The target is the Required for excision 1-B domain-containing protein: MTGEAVRELLQRLRALQSERVETYRLFEEGHRAYLSSAPRYDFPRYRQLVHEVTVAFSGISREVLDIAGRLRDELGRPDLAQHLARLQEREQEKLQLTAQLQLARQQAQEQPEVDTHQQEVQELKHK

The starting binder is a nanobody, numbered sequentially along its chain: DVQLQASGGGSVQAGGSLRLSCVASQNIYSFDEIGWYRQVPGSQRERVALILETIILYAGSVEGRFTISRDNAKNSIYLQMNNLKPEDSAVYYCRAIDKNDYWGQGTQVTVSS

Here is the predicted structure of the unmutated complex.
Amino acid sequence: MTGEAVRELLQRLRALQSERVETYRLFEEGHRAYLSSAPRYDFPRYRQLVHEVTVAFSGISREVLDIAGRLRDELGRPDLAQHLARLQEREQEKLQLTAQLQLARQQAQEQPEVDTHQQEVQELKHK
Amino acid sequence: DVQLQASGGGSVQAGGSLRLSCVASQNIYSFDEIGWYRQVPGSQRERVALILETIILYAGSVEGRFTISRDNAKNSIYLQMNNLKPEDSAVYYCRAIDKNDYWGQGTQVTVSS
């Protein structure tokens, strides 16, 4: 029973992480389309994309935190719950850096003669 | 209907600091975009610093020097501007967007060499 319950929760976690990967793919696709609309960049459409991505990640995070709570409180696995908490911190950082990189890439495209924009893109890629 | 009141502009020497404030007439916590734009005469308004949900975006020209923040209890957003340069001189407007697009009246920032 306990082993089956943990396995079931970890299967759900894997499904949630797959949803996160797909959401990043859609975010990148939408941003690529946004960049291709130069020079009349449709920022309202980008804002909507960010909103949809943020809503999806909030839903996923809520479920991951619920799984962590159940691992800790019901199944005696505070070690796994702590690991999930660290995962959530890293995912929030990744989302912020992804959005920053997307904006830096637009600036580099708009002002290709300004070398600092390209330097910023390279710096954000190494994070 | 949301009204935005911007303040905190002024004149400062290059390298100086200013803090802009924008007070909304109602809660703007769940708005799609909250942020600051600026305009130099003869140009279009440009994005300076935005909060999109939980994500904060800065124009590259101000990143590392400007910090946007908000206080949801006071219905306010702020822009801390450090290491100001003459090219930062502009009228700064706060903006809030839900299904409607709201702008503040602007506050002038002038940075002298």

All structures and binding effects here were computed rather than measured, and may be mistaken.

The first variant changed two residues in the binder's CDR2 loop: L to F at position 52, which lay against target R47 and V50, and I to V at position 55, which met target L95 and A99. The predicted binding verdict was strongly unfavorable. No reliable pose emerged. The aromatic ring may have crowded its site, or the shorter valine may have given up hydrophobic contact.

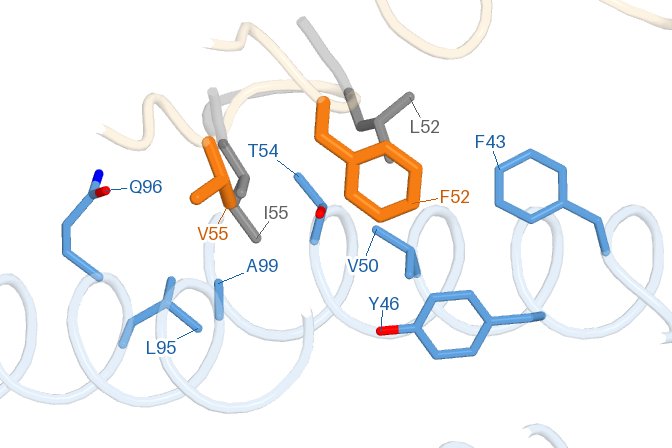
Close-up of L to F at position 52 and I to V at position 55 near target V50, L95 and A99, with old side chains gray, new ones orange and target residues blue. Dashes in these pictures mark polar contacts in a single prediction; some don't hold up in repeat predictions, and the text doesn't count them.

The next substitutions were E to L at position 33 in CDR1 and E to M at position 53 in CDR2. Binder E33 formed a salt bridge with target R47, while binder E53 hydrogen-bonded to target H51 and rested against H51 and T54. This variant was predicted to engage the target far less strongly than the baseline, still the starting design. Its placement was uncertain, plausibly because neither nonpolar replacement could reproduce a carboxylate's interactions.

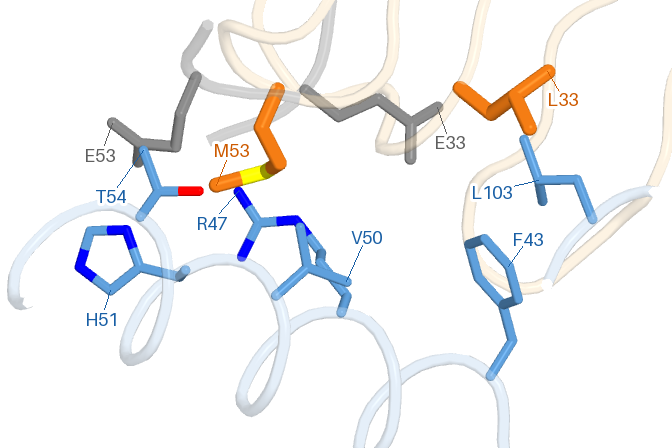
E to L at position 33 and E to M at position 53, with target R47, H51 and T54.

Another variant paired E to D at position 53, the partner of target H51, with Y to V at position 58, a CDR2 residue that only grazed target L103. With these adopted, the binder was expected to bind more tightly, and this became the baseline. Binder D53 kept the glutamate's contacts, the backbone of V58 gained a hydrogen bond to target Q100, and binder I55 exchanged target A99 for V50. The smaller side chains may have let the loop settle differently, though their contributions were not separated.

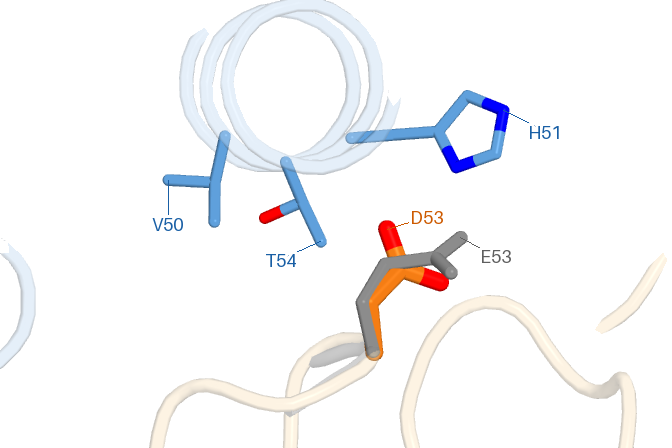
E to D at position 53, with target V50, H51 and T54.

L to Y at position 52, beside target R47 and V50, came with A to R at position 59, a CDR2 residue that brushed target L103 and Q107. The computed verdict was heavily against the pair. No dependable pose was found. A second aromatic residue at position 52 suggested limited room there, although the long, positive arginine could also have been responsible.

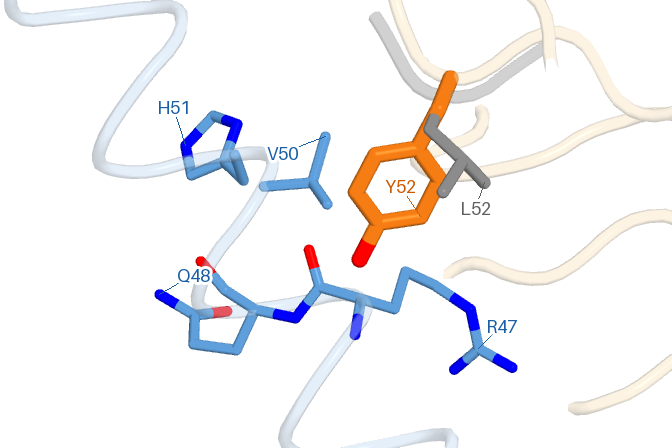
L to Y at position 52, overlaid on the baseline pose with target R47, V50 and H51.

The following variant made L to I at position 57 in CDR2, which contacted target A99 and L103, and V to Y at position 58, whose backbone bonded to target Q100. It was modelled as engaging the target less strongly than the baseline. Binder I57 reached only L103, Y58 lost the hydrogen bond, and I55 moved from target V50 back to A99. Since D53 remained, the earlier rearrangement probably depended on position 58. A side chain can thus influence a bond made by the backbone.

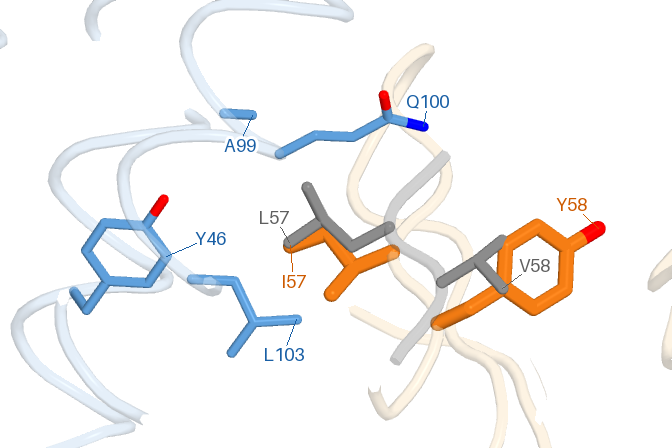
L to I at position 57 and V to Y at position 58, with target A99, Q100 and L103.

L to D at position 50 replaced a CDR2 residue resting on target F43, and D to N at position 53 replaced the partner of target H51. Once both were made, predicted binding was much looser. The binder had no well-defined placement. A charge against a phenyl ring is usually costly, and asparagine, though shaped like aspartate, lacks the negative charge that may suit the histidine.

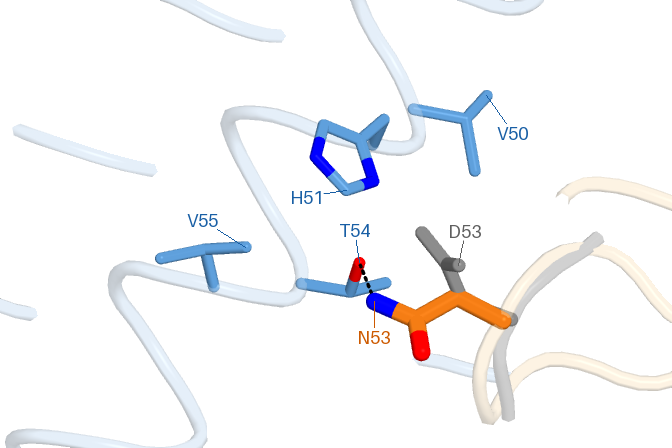
D to N at position 53, with target V50, H51 and T54.

Three substitutions followed: I to L at position 56, A to E at position 59 and I to V at position 97. Binder I56 in CDR2 bonded through its backbone to target Q96, A59 lightly touched target L103 and Q107, and I97 in CDR3 skimmed target R47. The predicted verdict was favorable, and all three entered the baseline. Binder L56 kept the backbone bond, V97 stayed peripheral, and E59 packed against target L103. The glutamate's longer reach may have helped, but it was not tested alone.

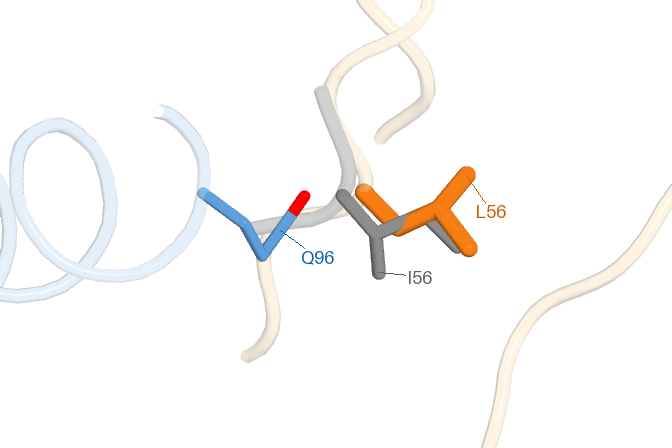
I to L at position 56, with target Q96.

The next variant combined D to R at position 53, V to Y at position 58 and V to I at position 97. The old residues respectively bonded to target H51, bonded to target Q100 and barely reached target R47. Computed engagement fell far below the baseline's. No credible pose remained. Binder Y58 and I97 had both been compatible with a pose before, so the bulky, oppositely charged arginine was the likeliest cause.

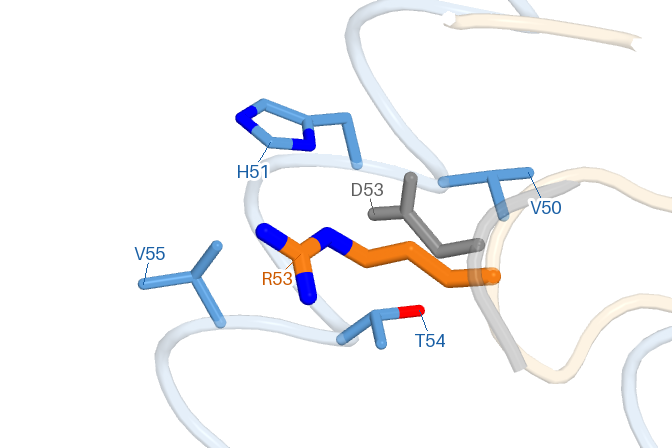
D to R at position 53, overlaid on the baseline pose with target V50, H51 and T54.

D to L at position 53, next to target H51 and T54, was then joined by I to W at position 55, which now lay against target L95 and Q96. With this pair, the binder was expected to hold the target far more loosely. It could not be placed with confidence. Leucine's side chain cannot hydrogen-bond to histidine, and tryptophan may have been too large for the isoleucine's site.

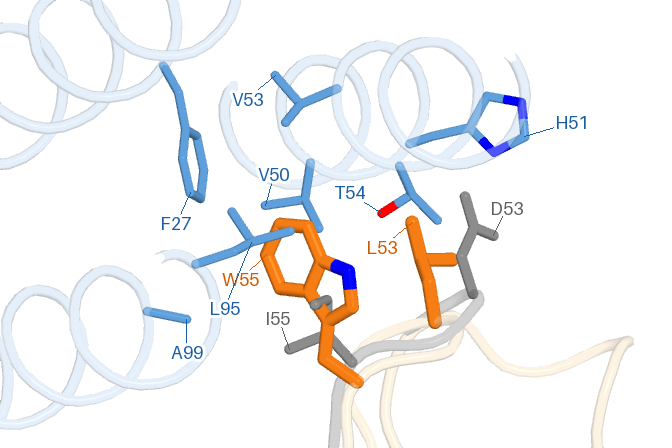
D to L at position 53 and I to W at position 55, with target H51, T54 and L95.

Another variant restored three starting residues: D to E at position 53, L to I at position 56 and V to Y at position 58. These sites hydrogen-bonded to target H51, Q96 and Q100, respectively. The modelled verdict was unfavorable. The first two bonds survived, but the third was lost. Binder I55 traded target Q96 for A99, and binder D32 gained contact with target R47. Tyrosine at position 58 again coincided with the missing Q100 bond, a plausible source of the decline.

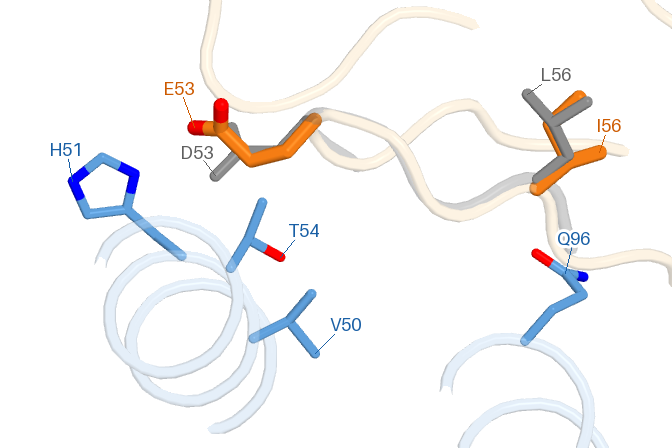
D to E at position 53 and L to I at position 56, with target H51, T54 and Q96.

L to T at position 50 and L to N at position 57 altered the leucines lying on target F43 and A99, respectively. This variant was predicted to engage the target much less strongly than the baseline. It gave no trustworthy pose. Both replacements were smaller and more polar, and probably covered these nonpolar surfaces poorly.

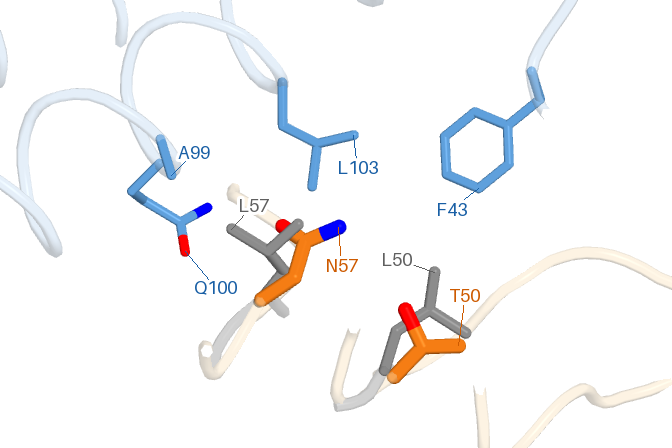
L to T at position 50 and L to N at position 57, overlaid on the baseline pose with target F43, A99 and L103.

L to S at position 50, against target F43, was next paired with E to F at position 59, against target L103. With both in place, computed binding loosened sharply. The pose shifted: binder S50 made no consistent contact, and F59 met target Q100. Binder D32 picked up target F43 and R47, and binder L52 moved from target R47 to Y46. Binder E33 lost its packing and salt bridge with target R47, and the new contacts apparently did not compensate.

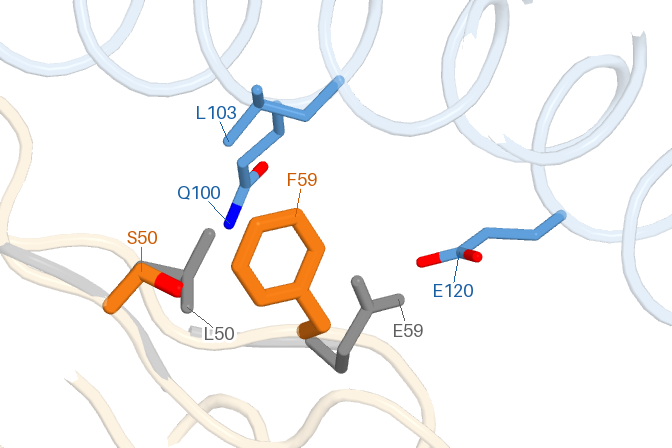
L to S at position 50 and E to F at position 59, with the old binder overlaid on the new pose near target Q100, L103 and E120.

Three CDR2 substitutions came together: T to Q at position 54, I to H at position 55 and L to R at position 57. Binder T54 had grazed target T54 and Q96, I55 had contacted target L95 and Q96, and L57 had covered target A99. The predicted verdict was strongly unfavorable. No convincing pose was obtained, perhaps because polar groups now faced the hydrophobic patch around target L95 and A99.

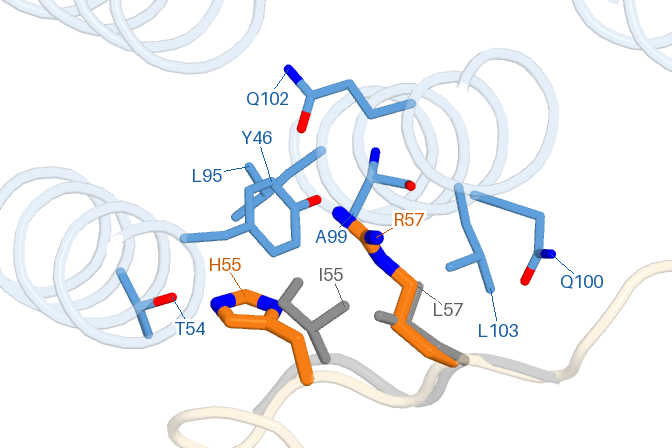
I to H at position 55 and L to R at position 57, overlaid on the baseline pose with target L95, A99 and L103.

D to Q at position 32, a CDR1 residue just touching target R47, accompanied L to I at position 52, which sat against target R47 and V50. The variant was modelled as engaging the target more strongly than the baseline, and replaced it. Both new residues kept their predecessors' contacts, while binder I55 lost target Q96. These contacts did not explain the gain, though isoleucine preserved the aliphatic character of position 52.

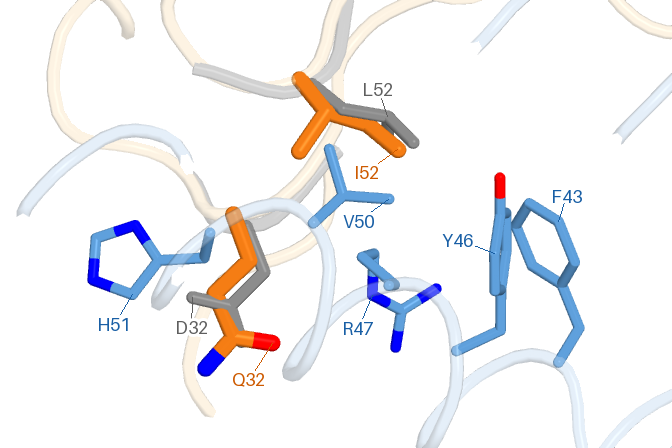
D to Q at position 32 and L to I at position 52, with target R47, V50 and H51.

The next variant carried D to L at position 53, L to S at position 56 and V to L at position 58. The old residues bonded to target H51, Q96 and Q100, the latter two through the backbone. After these changes, the binder was expected to bind far more loosely. Its pose was unresolved. Leucine removed the side-chain bonding group at position 53, and the other substitutions may have disturbed the loop's shape.

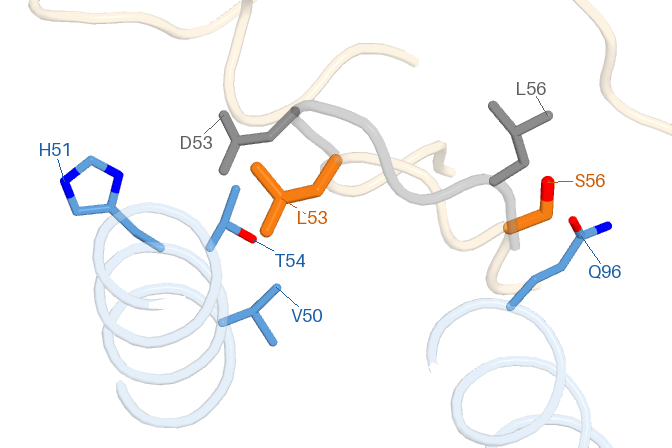
D to L at position 53 and L to S at position 56, with target H51, T54 and Q96.

D to F at position 53, facing target H51 and T54, was combined with V to I at position 58, the backbone partner of target Q100. The computed verdict was markedly unfavorable. No reliable placement emerged. Valine to isoleucine is a modest change, so exchanging a small carboxylate for a nonpolar ring seemed the more probable cause.

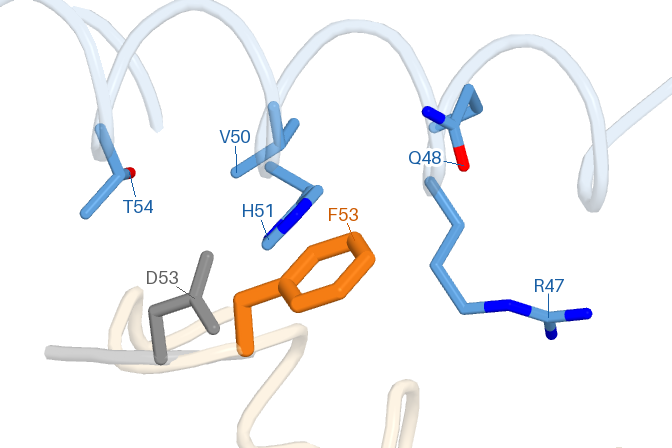
D to F at position 53, overlaid on the baseline pose with target R47, H51 and T54.

D to L at position 53, at the bond to target H51, also appeared with I to F at position 55, which now contacted target V50 and L95. Predicted engagement was far weaker than the baseline's. The pose was again uncertain. Phenylalanine kept position 55 hydrophobic, but it may have fitted poorly or simply failed to offset the missing carboxylate.

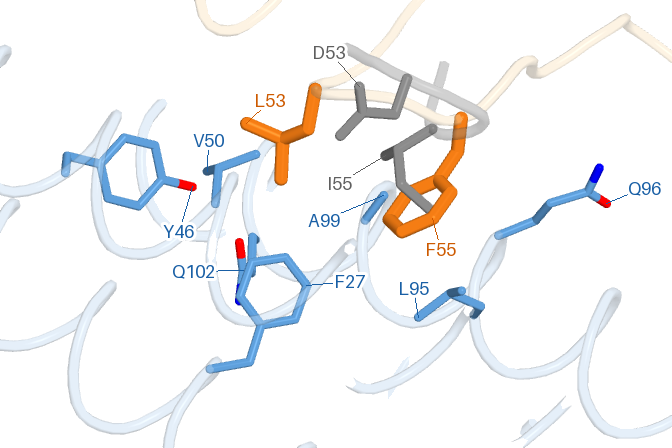
D to L at position 53 and I to F at position 55, with target V50, L95 and A99.

A further variant made D to R at position 53, beside target H51, and I to N at position 55, beside target V50 and L95. With these adopted, the binder was predicted to bind much more loosely. No dependable pose was found. Reversing the charge at one site and placing an amide against nonpolar residues at the other could each have contributed.

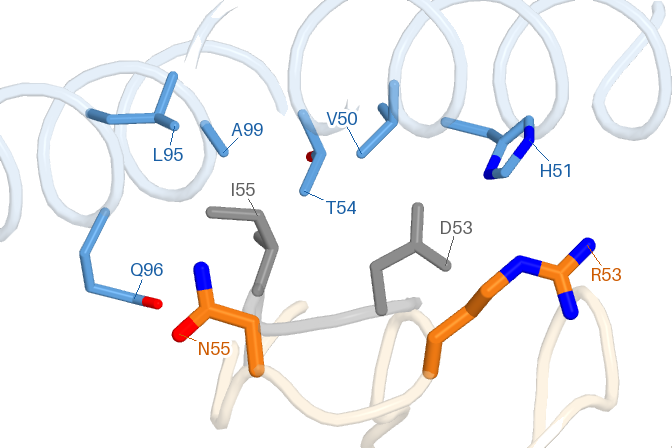
D to R at position 53 and I to N at position 55, overlaid on the baseline pose with target V50, H51 and L95.

The best design overall carried Q32, I52, D53, L56, V58, E59 and V97. It was predicted to bind far better than the start, with moderate confidence in its interface.

Its sequence was: DVQLQASGGGSVQAGGSLRLSCVASQNIYSFQEIGWYRQVPGSQRERVALIIDTILLVEGSVEGRFTISRDNAKNSIYLQMNNLKPEDSAVYYCRAVDKNDYWGQGTQVTVSS

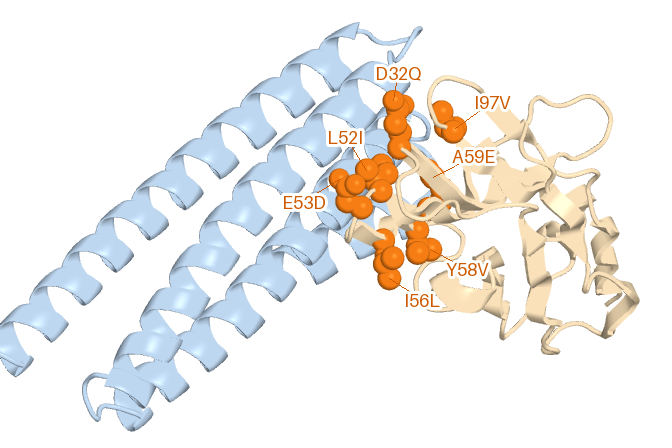
The whole final complex, with the target pale blue, the binder pale orange and side chains that differ from the start as orange spheres.

Against this helical site, the predictions favored an interface carried mainly by CDR2, with medium-sized aliphatic side chains on the nonpolar surfaces. Binder L50 and framework R47 lay on target F43, I52 on target R47 and V50, I55 on target V50 and L95, and L57 on target A99. Two acidic residues complemented them: binder E33 formed a salt bridge with target R47, and binder D53 hydrogen-bonded to target H51. Glutamate also kept that bond, but every variant without an acid at position 53 lost a reliable pose.

The favored design also bonded to a row of target glutamines, reaching Q96 and Q100 through the backbones of binder L56 and V58, and Q107 through binder E59 and the backbone of G60. Valine suited position 58 better than tyrosine did. The predictions argued against aromatic residues at binder positions 52 and 55, polar residues at 50, 55 and 57, and loss of the acids at 33 and 53. Because substitutions were always made in groups, these preferences remained inferences from recurring patterns.